# Substitutions in a minibinder against a Knr4/Smi1-like protein

The target was a Knr4/Smi1-like domain-containing protein.

Target sequence: MTDMFLEKFRALVPKYLEDEWQEEDGLPADELDAALAEHQFQVPPVLREFYLAVGGCEDIMEAYHYFWDPEELEVDDEGFLMFLEDEEEQFTWGFRVGDLSVPDPIVYRRNNARGQWKSEEGTFSEFVFDMFEWAFNDEDED

Starting minibinder: SRKRALAVLKRFWPHLKSLSRILAEGEIDEKRLARTLKRIDRTMANNFMDPEVAKHNEAFVAEKAKEDAELAALMRRLFYAYRRANA

The predicted pose of the binder on its target:
Amino acid sequence: MTDMFLEKFRALVPKYLEDEWQEEDGLPADELDAALAEHQFQVPPVLREFYLAVGGCEDIMEAYHYFWDPEELEVDDEGFLMFLEDEEEQFTWGFRVGDLSVPDPIVYRRNNARGQWKSEEGTFSEFVFDMFEWAFNDEDED
Amino acid sequence: SRKRALAVLKRFWPHLKSLSRILAEGEIDEKRLARTLKRIDRTMANNFMDPEVAKHNEAFVAEKAKEDAELAALMRRLFYAYRRANA
């Protein structure tokens, strides 16, 4: 099985946190896969790699928006697998369930008050790297 | 490091604010509450296990009391309670 983004996700730690990546920053594969197996849906490979790389690192998982833990993943009434929410609970991010077989699917965002899902026009990997670049550049301006 | 220690404290305050919002709603969303409580618990565990973070607790509480004195007081009580429970 090819690792699409594993090393790039691990690199978030030294890039943004001033620390070397440590094994405990990721989730153990056996524990992760056991948690994911409890769901009635498949998790895209890119999201599994994200959890393997940094799913145990609170400083990344909660750096800006809050990633849901593997066991907390859930599909909403409109057919989107939710994985991320903002601090103010105004937005939720997810994948269309029809896209879950795609290795790196397009990310959508729901305005929670309006209930509308709109494309972020980027794949999970593109969205995540752009989000952290924005979040940590904004922190530097403070 | 000091930067990482302050990052832990900066994560904690928003989680307490989220808890307050969740509890103020007419119908409590139990899954949202469970996620928030887990984040609070993990942040507390990191605070106890890293004495560098603990050094900054009182200054951080004093800063946040300017925003919400009642919530900052709760935050201080949680720091104290967790330290006693794990001493």
């Amino acid at each position: 099985m090819t690792d699409m983004f594993l090393e790039k996700f691990r690199a978030l730690v030294p890039k943004y946190l001033e620390d070397e990546w440590q094994e405990e920053d990721g989730l153990p594969a056996d524990e992760l896969d056991a948690a994911l197996a409890e769901h009635q849906f498949q998790v895209p490979p890119v999201l599994r790699e994200f959890y393997l790389a940094v799913g145990g690192c609170e400083d990344i998982m909660e750096a800006y928006h809050y990633f849901w833990d593997p066991e907390e993943l859930e599909v909403d009434d409109e057919g989107f697998l939710m994985f991320l929410e903002d601090e103010e609970e105004q937005f939720t991010w997810g994948f269309r369930v029809g896209d879950l077989s795609v290795p790196d699917p397009i990310v959508y965002r729901r305005n929670n008050a309006r209930g509308q899902w709109k494309s972020e026009e980027g794949t999970f990997s593109e969205f995540v790297f752009d989000m952290f670049e924005w979040a940590f550049n904004d922190e530097d301006e403070d | 490091s000091r930067k990482r220690a302050l990052a832990v404290l900066k994560r904690f305050w928003p989680h307490l604010k989220s808890l307050s919002r969740i509890l103020a709603e007419g119908e409590i969303d139990e899954k949202r509450l469970a996620r928030t409580l887990k984040r609070i618990d993990r942040t507390m565990a990191n605070n106890f296990m890293d004495p560098e973070v603990a050094k900054h607790n009182e200054a951080f509480v004093a800063e946040k009391a300017k925003e919400d004195a009642e919530l900052a007081a709760l935050m201080r009580r949680l720091f104290y309670a967790y330290r006693r429970a794990n001493a």

All structures and binding outcomes described here were computed, and none was measured in an assay.

## 1. R11K

Binder R11, in helix 1, formed salt bridges with target E58, D59 and E62 and packed against E58 and E62. R11K ranked lower than the starting design, which remained the running best. Lysine kept the D59 salt bridge and hydrogen-bonded to the E58 backbone, but lost E62. Its compact amine probably could not span this acidic cluster as arginine's broad guanidinium group did.

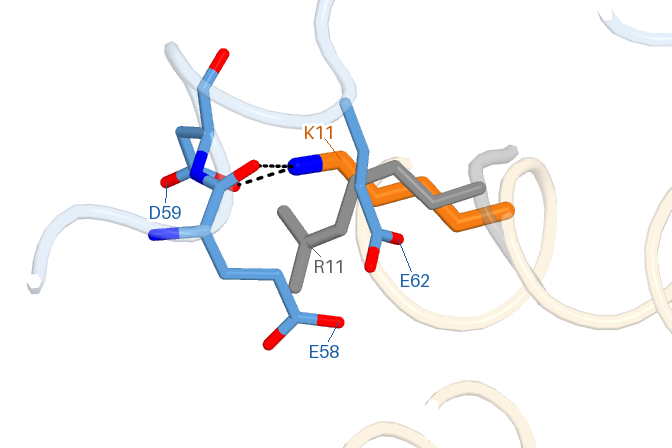
R11K is shown with target E58, D59 and E62, with the old side chain gray, the new one orange and target residues blue. Throughout, dashed lines are the polar contacts of just the one model drawn; the text follows the consensus of the predictions, so the two can differ.

## 2. R42Q

In helix 2, binder R42 paired with target E58, E62 and D69. R42Q was predicted to weaken binding. Glutamine only grazed these residues, and binder K38 lost its salt bridge to target E72. The site appeared to favor a long, positive side chain.

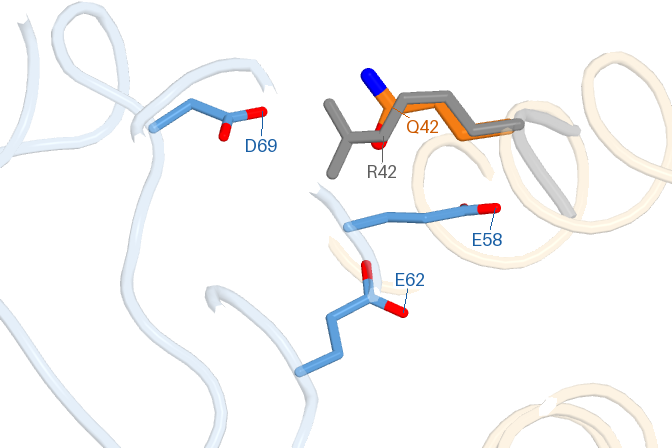
R42Q is shown with target E58, E62 and D69.

## 3. R35E/R39F

Binder R35 and R39, in helix 2, both formed salt bridges with target E85. R35 also lay against target W68 and E72, and R39 against E62 and Y66. R35E/R39F was a far poorer predicted binder. It could not be placed reliably on the target, so its contacts were unknown. Removing positive charges and adding a negative one plausibly disfavored this acidic surface, but the substitutions' separate effects were unresolved.

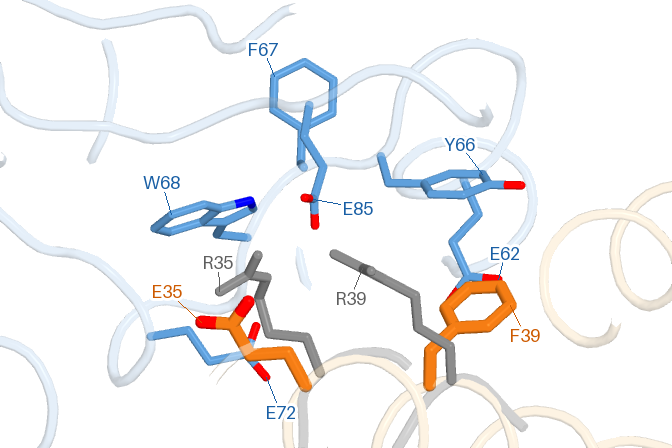
R35E/R39F is overlaid on the earlier design's pose, with target E62, Y66, F67, W68, E72 and E85.

## 4. M44Q

Binder M44, in helix 2, had no consistent contact with the target. M44Q ranked higher and became the running best. Glutamine made no lasting contact either, and binder R32 stopped packing against target E89. The contacts did not explain the gain.

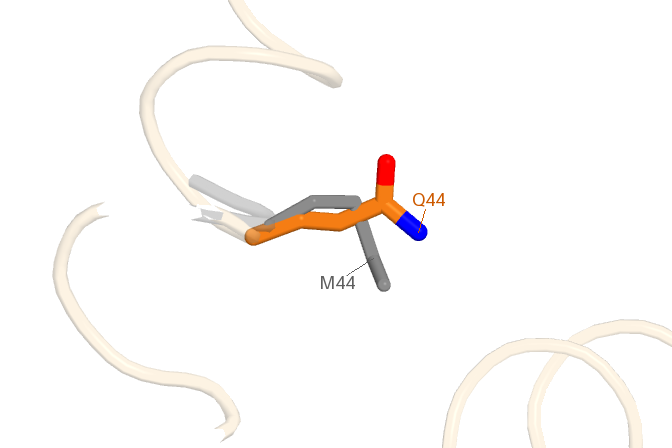
M44Q is shown, with no target residue close enough to draw.

## 5. N57F

Binder N57, in helix 3, likewise lacked stable target contacts. N57F was predicted to be advantageous and joined M44Q in the running best. Phenylalanine did not engage the target. Elsewhere, binder K3 gained a salt bridge to target D140, while binder K31 lost packing against target E74 and K38 lost its E72 salt bridge. These mixed changes offered no clear explanation, although an effect on the binder's own packing was possible.

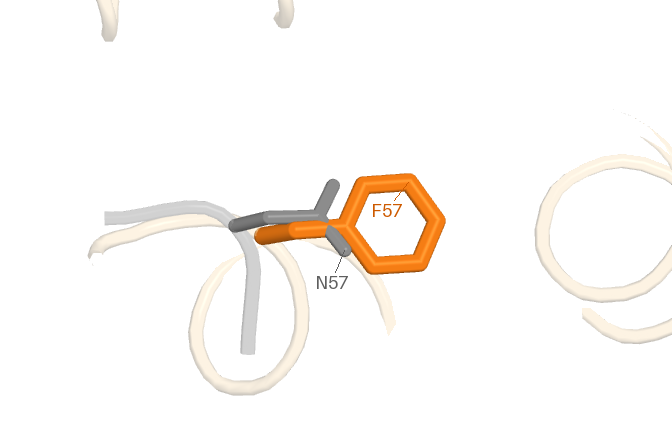
N57F is shown, with no target residue near enough to include.

## 6. P14N/S18A

In helix 1, binder P14 rested against target E87, and S18 hydrogen-bonded to that residue's backbone. P14N/S18A was a better predicted binder, and both substitutions were carried forward. N14 kept the packing and added hydrogen bonds to target Y66 and E87, whereas A18 merely brushed target E89. Binder R4 and R21 gained packing against target D59 and E89, respectively, and K38 recovered its E72 salt bridge. New hydrogen bonds or alanine's preference for helices might have helped, but this mutant could not distinguish them.

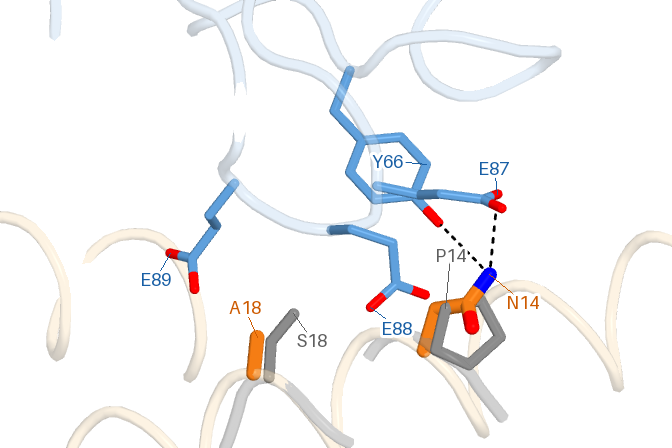
P14N/S18A is shown with target Y66, E87, E88 and E89.

## 7. K3Q

Binder K3, at the start of helix 1, packed against target E139 and paired with D140. K3Q was predicted to be tolerated, without benefit, and was not retained. Glutamine hydrogen-bonded to D140 instead, suggesting that a neutral polar group sufficed here.

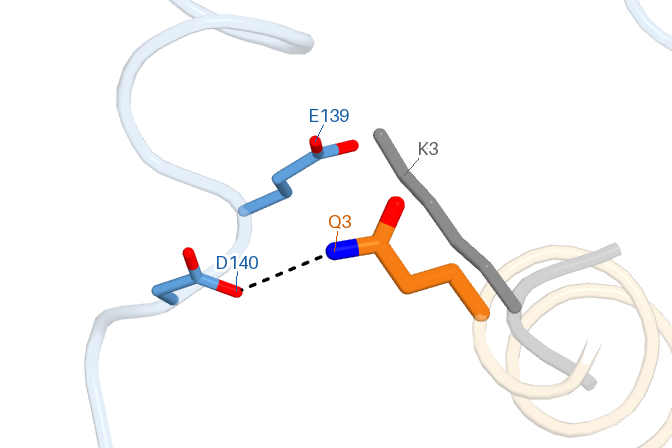
K3Q is shown with target E139 and D140.

## 8. R35Y

Binder R35 lay against target W68 and E72 while pairing with E85. R35Y ranked far below the running best. Tyrosine packed against E72 and hydrogen-bonded to the target's E71 backbone, but lost W68 and E85. Binder R32 took over E85 and R39 paired with E72, while K3, R4 and R21 lost contacts. This rearrangement apparently could not replace an arginine that supplied both charge and packing.

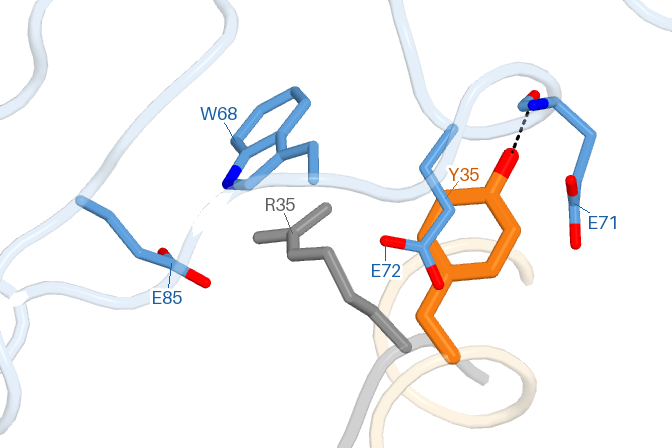
R35Y is shown with target W68, E71, E72 and E85.

## 9. R11I

Binder R11 bridged target E58, D59 and E62 in the running best. R11I was predicted to be severely damaging. Isoleucine retained only packing against E62. Binder K3 and R4 shifted toward target E18 and D19, and binder N14 lost its hydrogen bond to target Y66. Leaving the acidic cluster without this positive partner probably cost more than lysine's partial coverage had.

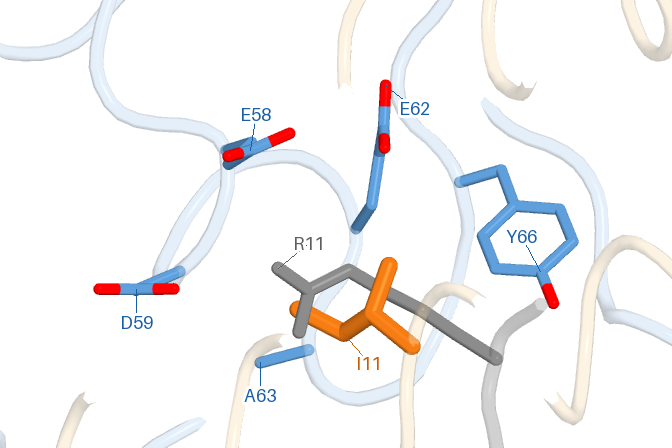
R11I is shown with target E58, D59, E62, A63 and Y66.

## 10. K17P

Binder K17, in helix 1, formed a salt bridge with target E88. K17P ranked lower than the running best. Proline made no persistent target contact. Binder N14 lost its bond to target Y66, and binder R21 lost its E88 salt bridge and E89 packing. Proline lacks a backbone amide hydrogen and may have distorted the helix carrying these residues.

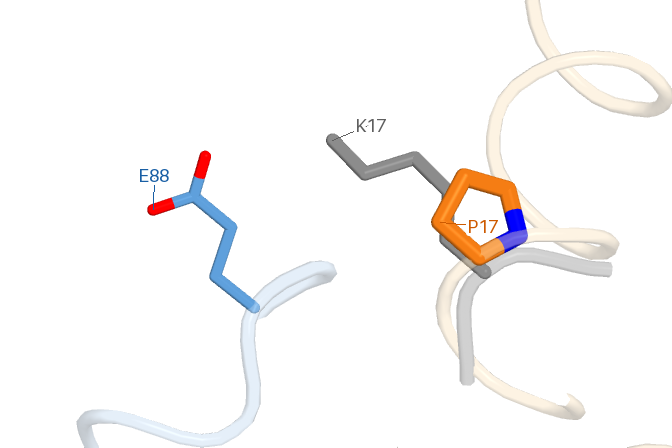
K17P is shown with target E88.

## 11. R11Y

This mutant replaced binder R11, the partner of target E58, D59 and E62, with tyrosine. Predicted binding weakened sharply. The ring packed against E58 and hydrogen-bonded to D59, and binder T43 gained a backbone hydrogen bond with E58, but position 11 no longer formed salt bridges. Binder N14 and R21 also lost contacts. Bulk and hydrogen bonding seemed unable to stand in for charge.

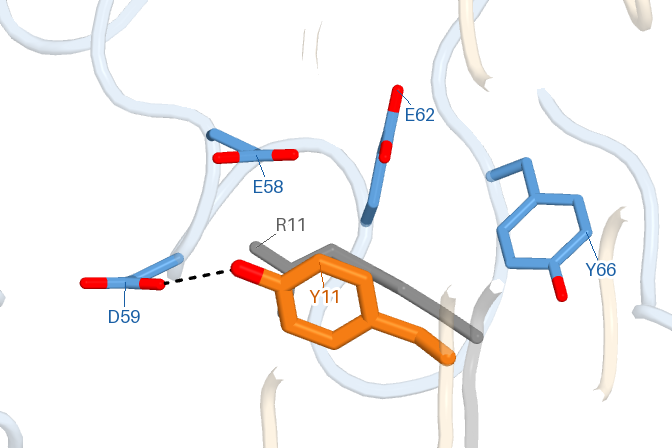
R11Y is shown with target E58, D59, E62 and Y66.

## 12. R39L

Binder R39 packed against target E62 and Y66 and paired with E85. R39L was a much poorer predicted binder. Leucine scarcely reached E62 and lost Y66 and E85, while binder R21 lost packing against target E89. Both length and charge probably mattered. Together with R35Y, this indicated that replacing either arginine of mutant 3 could be costly on its own.

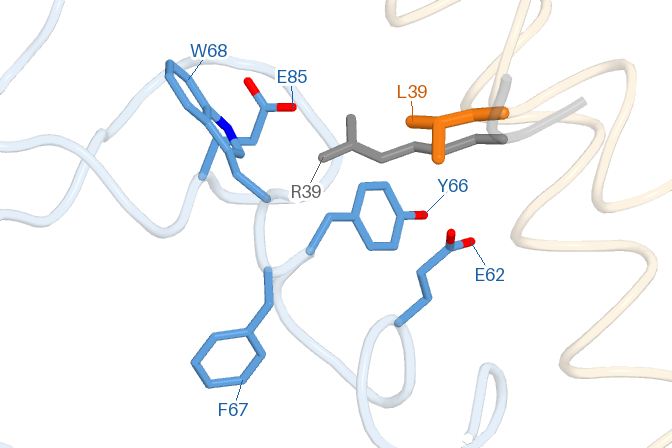
R39L is shown with target E62, Y66, F67, W68 and E85.

## 13. H15Q

Binder H15, in helix 1, hydrogen-bonded to target E62 and packed against Y66. H15Q ranked far lower. Glutamine preserved the hydrogen bond but not the packing, and binder R4, N14 and R21 lost contacts. The histidine ring's fit against Y66 therefore seemed important.

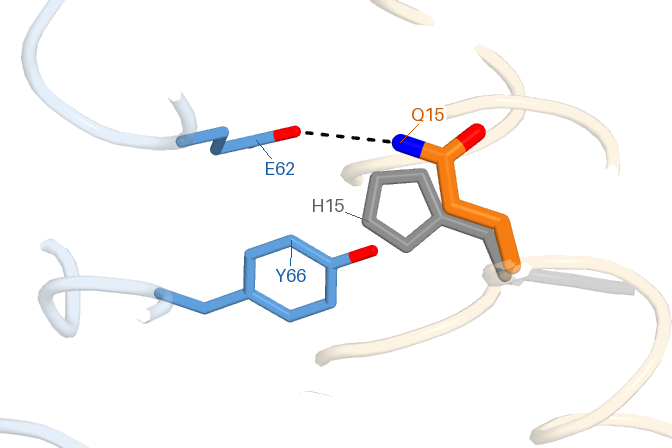
H15Q is shown with target E62 and Y66.

## 14. K17N

Binder K17, which paired with target E88, was replaced by asparagine. The mutant ranked about level with the running best and was not kept. As with proline, position 17 lost contact with the target, and binder R21 lost its E88 salt bridge and E89 packing. These contacts thus appeared dispensable, pointing to backbone disruption as the likelier cost of K17P.

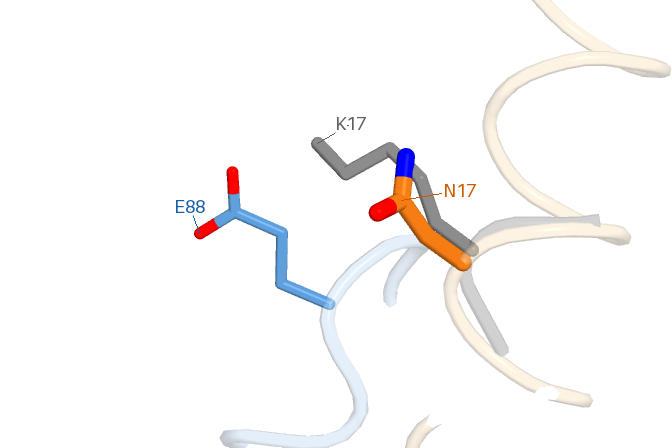
K17N is shown with target E88.

## 15. N14P

Binder N14 hydrogen-bonded to target Y66 and E87 and packed against E87. N14P, which restored the original proline while keeping A18, left predicted binding essentially unchanged, and N14 was retained. Proline kept only the packing, and binder K3 gained a salt bridge to target E18. The asparagine's hydrogen bonds evidently added little, so S18A probably supplied most of the gain in mutant 6.

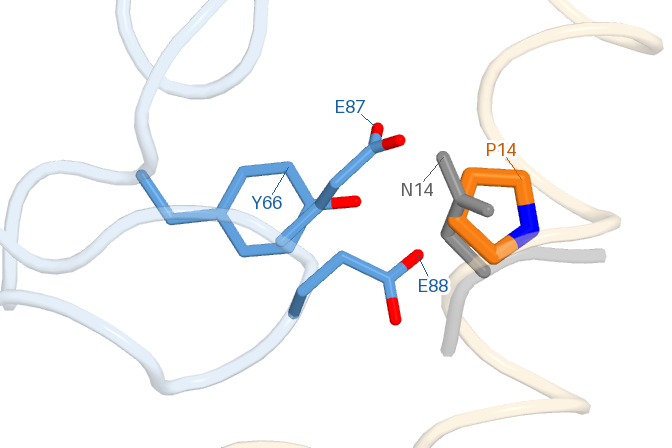
N14P is shown with target Y66, E87 and E88.

## 16. H15I

Binder H15, in contact with target E62 and Y66, was changed to isoleucine. H15I was predicted to be strongly damaging. Isoleucine kept the Y66 packing but lost the E62 hydrogen bond, the reverse of glutamine, and binder N14 and R21 again lost contacts. The position appeared to need both interactions, which histidine's polar ring provided together.

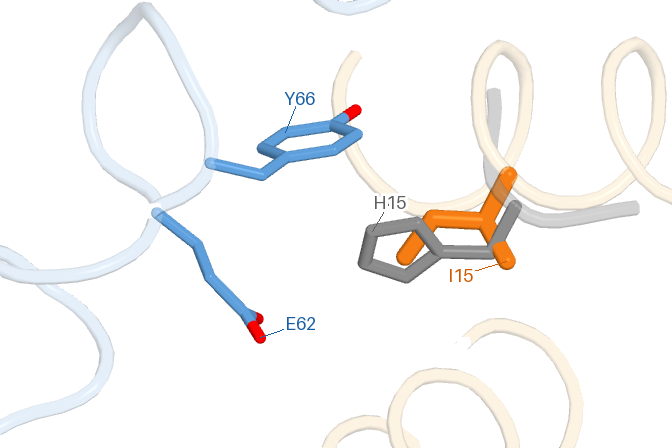
H15I is shown with target E62 and Y66.

## Final design and target preferences

The best design overall carried P14N/S18A/M44Q/N57F. It ranked far higher than the starting design, and its interface was predicted with confidence.

Final sequence: SRKRALAVLKRFWNHLKALSRILAEGEIDEKRLARTLKRIDRTQANNFMDPEVAKHFEAFVAEKAKEDAELAALMRRLFYAYRRANA

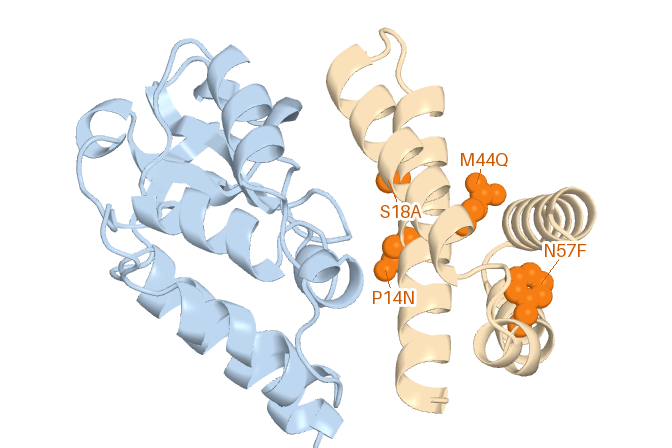
The final complex is shown with the target pale blue, the binder pale orange and side chains differing from the start as orange spheres.

The predictions favored long, positive side chains facing the target's acidic surface. Arginine was preferred at binder position 11 for target E58, D59 and E62, and at 42 for E62 and D69. It was also preferred at 35 and 39, which reached target E85 while packing against W68 and Y66, respectively. Position 15 favored histidine, combining a hydrogen bond to target E62 with packing against Y66. Binder R4, K10, R21, K31, R32 and K38 formed further salt bridges, but their importance was not tested.

Positions 3, 14 and 17 were more permissive. The gains probably came from A18, Q44 and F57, which had little or no target contact. The predictions disfavored uncharged replacements for the central arginines, even lysine at 11, side chains fulfilling only part of H15's role, and proline at 17.